# Side-chain changes in a minibinder against Lachnospiraceae shikimate kinase

The target is shikimate kinase from Lachnospiraceae.

Target sequence: MNSLQKQHLILIGFMGTGKSTVARQLSRQLELPFFEMDEMIVQEQGMEISNIFQEKGEAYFRDLETALLKKLLQEEKGILSCGGGIILRDENIQAMKKHGTVILLTAKPETILKRVQHNQSRPVLNGKKNIDDITKLMKEREERYHMTADILISTDGKSLSQICEEIADMITK

Starting minibinder sequence: SEEVDVEKLALSLEEEAEGEPGLEPFAEAFRKLRERYRRAKRRGELTEEVRKEFRDELFSIIEGLFYQLEK

Backbone model:
């Protein structure tokens, strides 16, 4: 058995790296089902993630995330697009690495922050002090991503087609 | 090089979110985190691991904010 053909393809990384867009294209190319985990949690709960955090807390959201991950990893193979915090729990990391190939999509922090801010009429993140601090937090989180990933794919300067071709090439090695 | 000051960043983001329609849940989340951090600080409970947990939680709220801003 080719280990890279086994169960799941699991995309991790920051928002703004195009995880869901890449996962959707791979789903079409590989004829595998696609699961966007954050949207599935929102649909199951009937409330936006911000309201889950506010009303029930982050730990409650992390419990939902872990439960959904484990459920999906027990089903037929598919392509998972994970929330940015999926790697905060060791049991999530272990489940992902046991049941699939973990693919990290990376971009430079400034690229990610520009993408997030572009759609906002009043940019909450435009304080220079805030941007520097958020960048430090992003770099701290990156260490966990890198330790988790089986495959690293930089998205900087690449088209969707190029990214998907790189992933396809890496999973057949 | 210098560790992010959770209390100061949370306050700054709380203030930015408070004036924006649709971002009130984030302002409240930042406020609650800041108050919990201040309490732990007063009690001398901010070990390296506890501070890291606060930074992780702070960034999770920020990620939620990113999600909302993309919509």
């Amino acid at each position: 058995m080719n280990s890279l053909q086994k169960q799941h393809l699991i995309l991790i990384g920051f928002m703004g790296t195009g995880k869901s867009t890449v996962a959707r294209q791979l789903s079409r190319q590989l004829e595998l089902p696609f699961f966007e985990m954050d949207e599935m949690i929102v649909q199951e709960q009937g409330m936006e993630i911000s309201n889950i955090f506010q009303e029930k807390g982050e730990a409650y959201f992390r419990d939902l995330e872990t439960a959904l991950l484990k459920k999906l990893l027990q089903e037929e193979k598919g392509i998972l697009s994970c929330g940015g915090g999926i790697i905060l729990r060791d049991e999530n990391i272990q489940a992902m690495k046991k049941h699939g190939t973990v693919i990290l999509l990376t971009a430079k922090p400034e690229t990610i922050l520009k993408r997030v801010q572009h759609n906002q009429s009043r940019p909450v993140l435009n304080g220079k002090k805030n941007i520097d601090d958020i960048t430090k937090l992003m770099k701290e989180r990156e260490e966990r991503y890198h330790m988790t990933a089986d495959i690293l794919i930089s998205t900087d300067g690449k088209s969707l087609s190029q990214i998907c071709e790189e992933i396809a090439d890496m999973i057949t090695k | 090089s210098e560790e992010v000051d959770v209390e100061k960043l949370a306050l700054s983001l709380e203030e930015e979110a408070e004036g924006e329609p649709g971002l009130e849940p984030f302002a409240e989340a930042f406020r609650k985190l800041r108050e919990r951090y201040r309490r732990a600080k007063r009690r001398g409970e901010l070990t390296e691991e506890v501070r890291k947990e606060f930074r992780d939680e702070l960034f999770s709220i920020i990620e939620g904010l990113f999600y909302q801003l993309e919509k």

All structures and binding outcomes described here are computed predictions, and none has been measured.

## Helices 2 and 3 opposite target F53 and R141

Step 1 applies D56->F/K71->F to the starting binder, the initial parent sequence, and the calculation disfavors the result. In helix 3, binder D56 lies against target L88, near the like charge of target E140. F56 removes that repulsion and rests on target L88, E140 and R144, while at the binder's C terminus F71 gives up the lysine's salt bridge to target E48. An aromatic ring may be poorly suited to the charged surroundings of position 56, but the two changes are not separated.

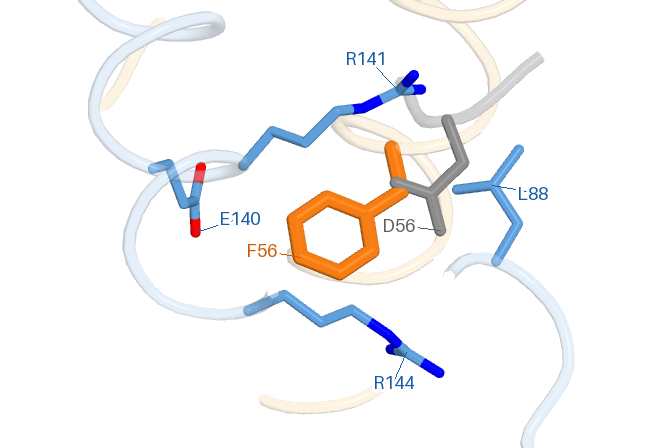
D56->F beside target L88, E140, R141 and R144, with the old side chain in gray, the new one in orange and target residues in blue. Throughout, dashed lines are the polar contacts of just the one model drawn; the text goes by what most predictions agree on, which may be fewer bonds.

Step 2, D56->S/I61->T, is level with the parent sequence by the score. Binder S56 leaves target L88 and makes a backbone hydrogen bond with target R141. T61 only grazes target F53, against which the isoleucine sits firmly. Smaller, polar side chains appear tolerable at these helix 3 positions, but neither is adopted.

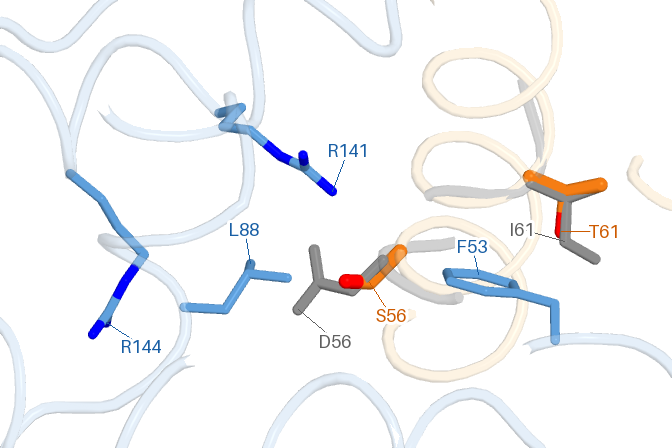
D56->S/I61->T with target F53, L88, R141 and R144.

Step 3 introduces A29->L/F59->L, and this design is more likely to bind, by the model. In helix 2, binder A29 has no lasting contact with the target, whereas L29 reaches target S50, F53 and Q54. In helix 3, L59 keeps the phenylalanine's partners, target F14, L137, M138 and R141. Binder E63 also gains contact with target F14, and binder Y67 loses target I49. The added nonpolar surface at position 29 is a plausible cause, although leucine could also fit better at 59. Both changes enter the parent sequence.

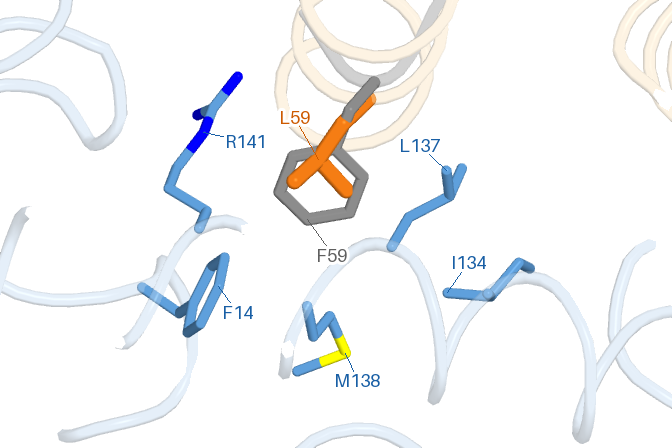
F59->L among target F14, I134, L137, M138 and R141.

Step 4, S60->P/L69->I, is inferior by the score and is dropped. Binder S60 hydrogen-bonds to target E58, R62 and R141, which P60 merely brushes. I69 loses the leucine's close contact with target V116 and R122. The salt bridges from binder E63 to target R141 and from binder K71 to target E48 also disappear. Proline has neither a hydroxyl nor a backbone NH, so it probably both removes polar bonds and distorts helix 3.

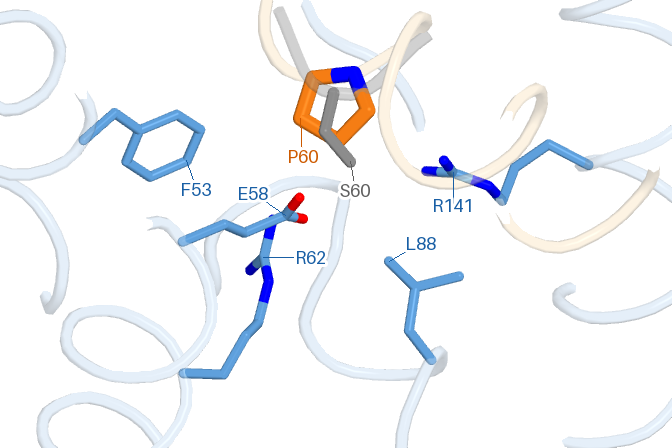
S60->P facing target F53, E58, R62, L88 and R141.

## The terminal contacts and the middle of helix 3

Step 5 makes E2->D/E28->L, which the calculation neither favors nor disfavors. Binder position 2 keeps its backbone hydrogen bond with target K136, consistent with little dependence on side-chain length. In helix 2, L28 settles against target Q54, which the glutamate only skims. The bridge from binder K71 to target E48 is lost without a net penalty, suggesting that it is dispensable. The parent sequence is retained.

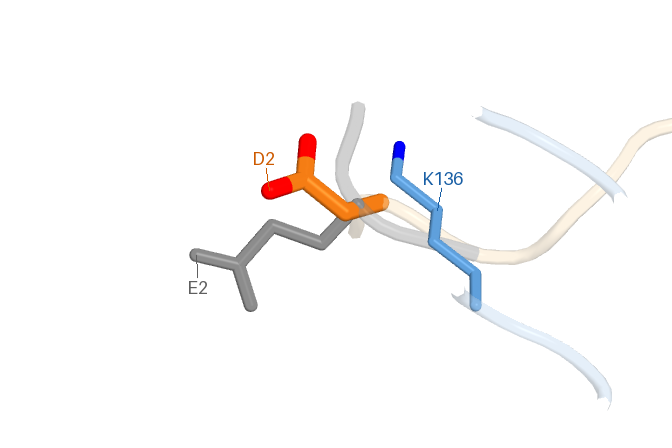
E2->D next to target K136.

With D56->E/E70->W in step 6, the design is about as likely to bind as the parent sequence, by the model. Near the end of helix 3, W70 covers target M15, G16, R115 and V116, a surface the glutamate hardly reaches. Binder E56, however, loses the aspartate's contact with target L88 and its backbone bond with target R141. Gain and loss may cancel, or both may be minor. Neither change is kept.

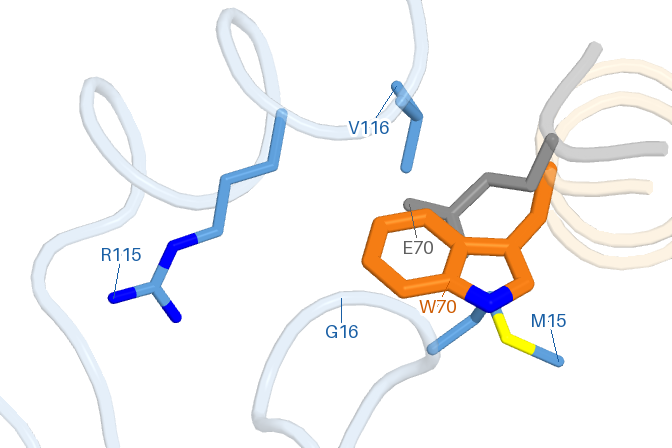
E70->W alongside target M15, G16, R115 and V116.

Step 7, E16->G/S60->T, is equivalent by the score and leaves the parent sequence in place. Binder T60 preserves the hydrogen bonds to target R62 and R141, loses the one to target E58, and leans on target F53. The retained hydroxyl probably lets threonine stand in for serine. In helix 1, G16 largely releases target V124, but binder L23 and L65 gain contact with that valine and may compensate.

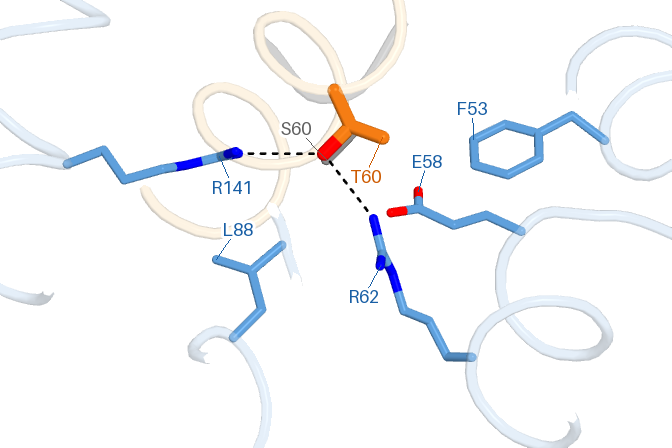
S60->T with target F53, E58, R62, L88 and R141.

## The target's V124 loop and E140 helix

Step 8 combines L23->G/R55->M, and the calculation strongly disfavors the pair, which is discarded. In helix 3, binder R55 lies along target L137 and forms a salt bridge with target E140. M55 keeps the nonpolar contact but cannot pair with the acid. Binder loop residue L23 has only glancing contact with target R122 and V124, and G23 has none that persists. The lost bridge may contribute, as may a loop loosened by glycine, but the large drop cannot be assigned to either alone.

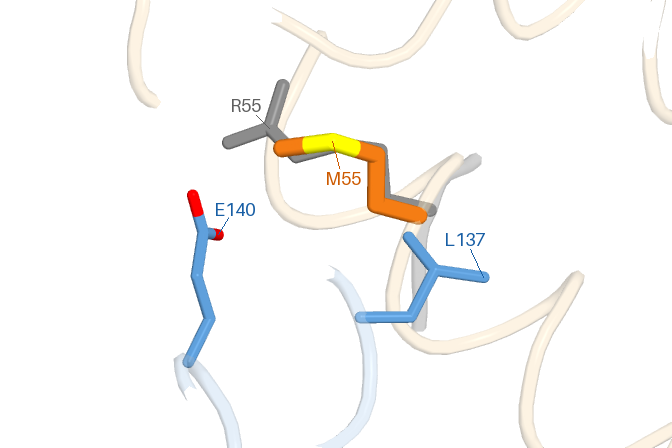
R55->M beside target L137 and E140.

In step 9, E20->K/F66->Y is neither superior nor inferior by the score. Binder loop position 20 stays at the fringe of target R122 and V124 with either charge. In helix 3, Y66 holds target M15 and V116 and adds G16, while losing the phenylalanine's contacts with target L113 and L125. The retained contacts may be sufficient at this site. The parent sequence stands.

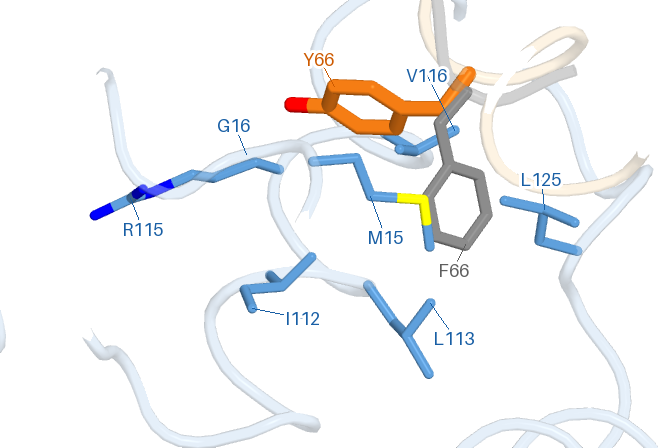
F66->Y among target M15, G16, I112, L113, R115, V116 and L125.

Step 10 places L13->Y/A17->Q in helix 1, making the design much less likely to bind, by the model. Binder Y13 reaches target L125, where the leucine only skirts target V124 and N130, and position 17 remains marginal to target V124. Binder E16 trades target V124 for a hydrogen bond to target N126. Farther away, binder D56 loses target L88 and binder L59 loses target M138. These distant losses suggest that added bulk on helix 1 disturbs the seating of helix 3. Both changes are rejected.

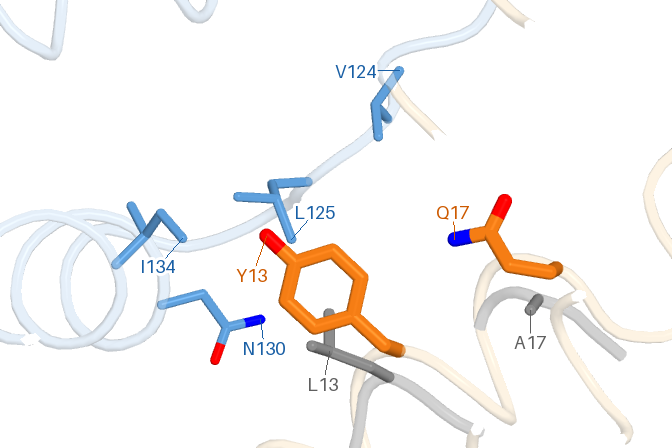
L13->Y/A17->Q near target V124, L125, N130 and I134.

## Charged and nonpolar contacts along helix 3

The calculation is indifferent to step 11, K52->R/I61->M. Binder K52 is in faint contact with target E140, whereas R52 approaches the like charge of target R144. The flexible M61 sits more closely on target F53 than isoleucine does in the parent sequence. Closer packing may offset some repulsion, and neither change is carried forward.

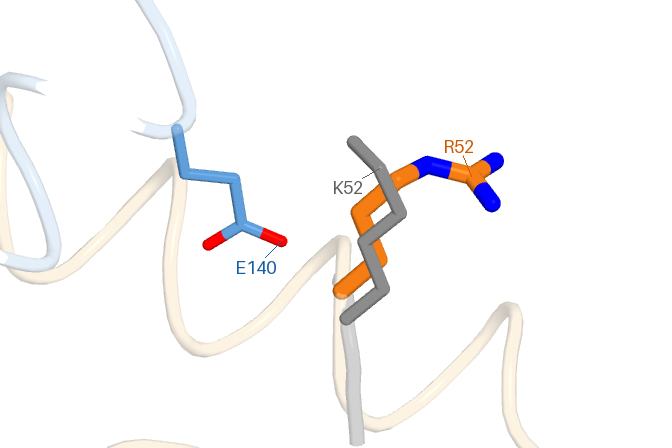
K52->R near target E140.

Step 12, L29->F/S60->R, yields a design that is inferior by the score and is set aside. Binder F29 keeps target Q54 but loses the leucine's contacts with target S50 and F53. R60 forfeits the serine's hydrogen bonds and puts a positive charge beside target R62. A new salt bridge from binder D56 to target R144 does not rescue the design. A long cation probably suits this arginine-lined site poorly, although the ring at 29 may share responsibility.

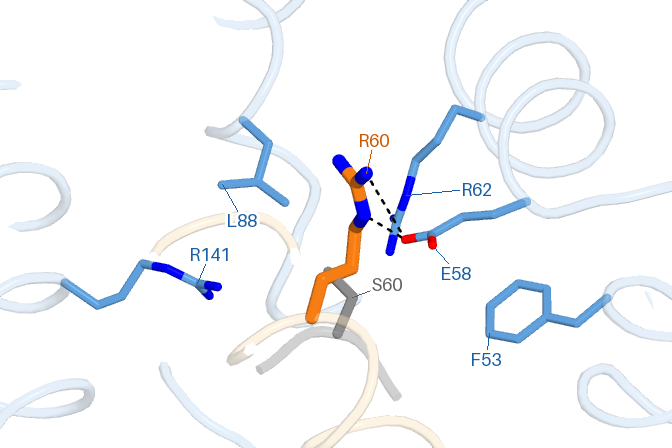
S60->R facing target F53, E58, R62, L88 and R141.

After E57->K/F66->V in step 13, binding is no more or less likely, by the model. Binder K57 turns a like-charge pairing with target E58 into a salt bridge. The smaller V66 keeps target M15 and V116 but no longer reaches L113 or L125, and binder E63 loses target F14. The bridge may balance the reduced packing, or may be worth little because water competes for surface charges. The parent sequence is unchanged.

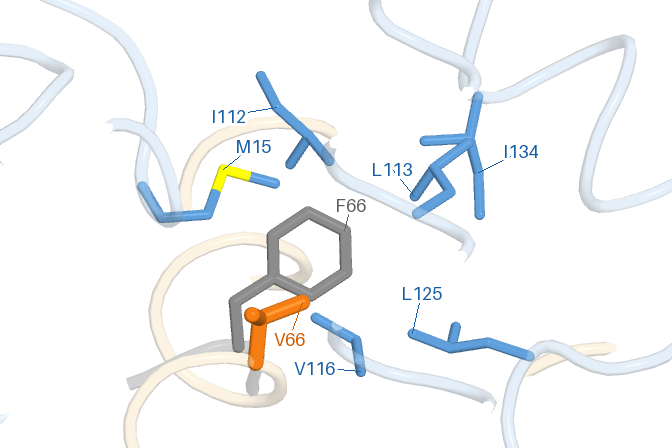
F66->V with target M15, I112, L113, V116, L125 and I134.

## The flanks around target S50, V116 and L137

Step 14 makes P25->V/E70->Q and is favored by the calculation. Early in helix 2, binder P25 only brushes target S50, N51 and Q54, whereas V25 rests against S50 and Q54. Q70 removes a negative charge but, like the glutamate, stays loosely associated with target M15 and V116. Binder E63 gains a hydrogen bond to the backbone of target M15, though this bond also appears in neutral and disfavored designs. Closer packing at 25 is a reasonable explanation, but it is not isolated from the change at 70. Both join the parent sequence.

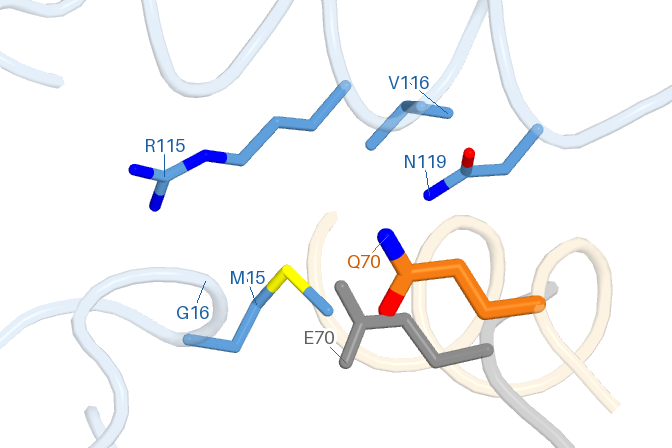
E70->Q beside target M15, G16, R115, V116 and N119.

Step 15, V4->N/F26->N, is less likely to bind than this new parent sequence, by the model. In the N-terminal loop, binder V4 nestles against target D133, K136 and L137, while N4 makes no stable contact. In helix 2, N26 replaces the ring's packing against target S50 with a hydrogen bond. An amide is costly to remove from water, which may make it a poor substitute for a nonpolar side chain at either position. The changes are not retained.

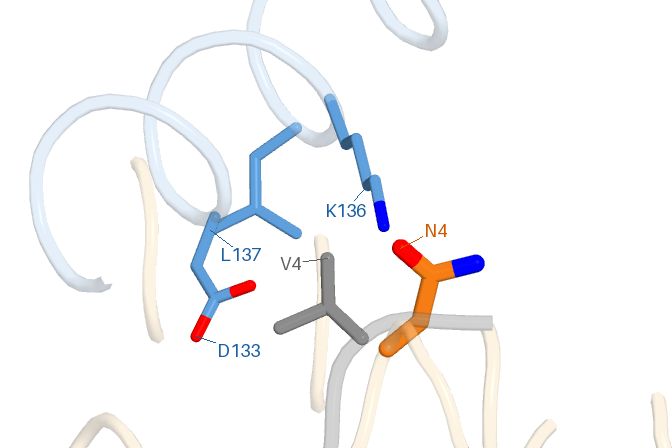
V4->N next to target D133, K136 and L137.

Step 16 introduces R55->P/L59->M, which proves inferior by the score and is not kept. Binder P55 loses the salt bridge to target E140 and most of the contact with target L137. M59 touches the same residues as the leucine, target F14, L137, M138 and R141. Elsewhere, binder D56 gains a bridge to target R144, and binder E63 loses its bond to target M15. The lost arginine contacts and a proline within helix 3 seem the likelier causes, though methionine is not tested alone.

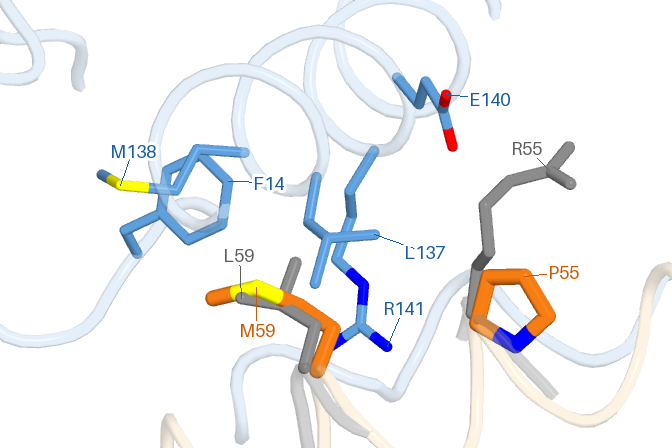
R55->P/L59->M with target F14, L137, M138, E140 and R141.

## The interface as a whole

The best design is that of step 14. It carries P25->V/A29->L/F59->L/E70->Q, is favored over the starting binder by the calculation, and has a confidently predicted interface.

Final sequence: SEEVDVEKLALSLEEEAEGEPGLEVFAELFRKLRERYRRAKRRGELTEEVRKEFRDELLSIIEGLFYQLQK

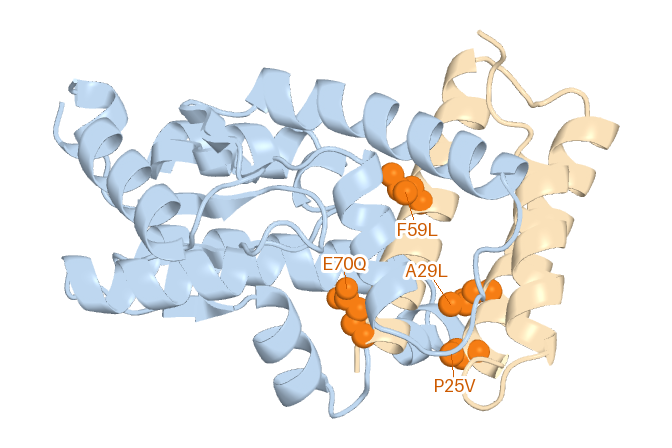
The whole final complex, with the target in pale blue, the binder in pale orange and the side chains that differ from the start as orange spheres.

Because every step pairs two changes, preferences at single positions are inferences. The predictions favor a binder whose helix 3 combines nonpolar packing with matched polar groups. Leucine at 59 sits against target F14, L137 and M138, and arginine at 55 spans target L137 and E140. A small hydroxyl side chain at 60, serine or threonine, bonds to target R62 and R141, and binder E63, never varied, also pairs with target R141. On the flanks, the favored designs use modest aliphatic side chains: valine at 25 and leucine at 29 for the target's S50, F53 and Q54 patch, and valine at 4 near target L137.

The calculation tolerates some variety at binder positions 2, 16, 20, 28, 52, 57 and 61, and accepts phenylalanine, tyrosine or valine at 66, each touching target M15 and V116. It disfavors designs with proline in helix 3, arginine at 60, phenylalanine at 29 or 56, or asparagine at 4 and 26. The largest predicted losses come from enlarging binder positions 13 and 17 together, and from combining glycine at 23 with loss of the positive charge at 55.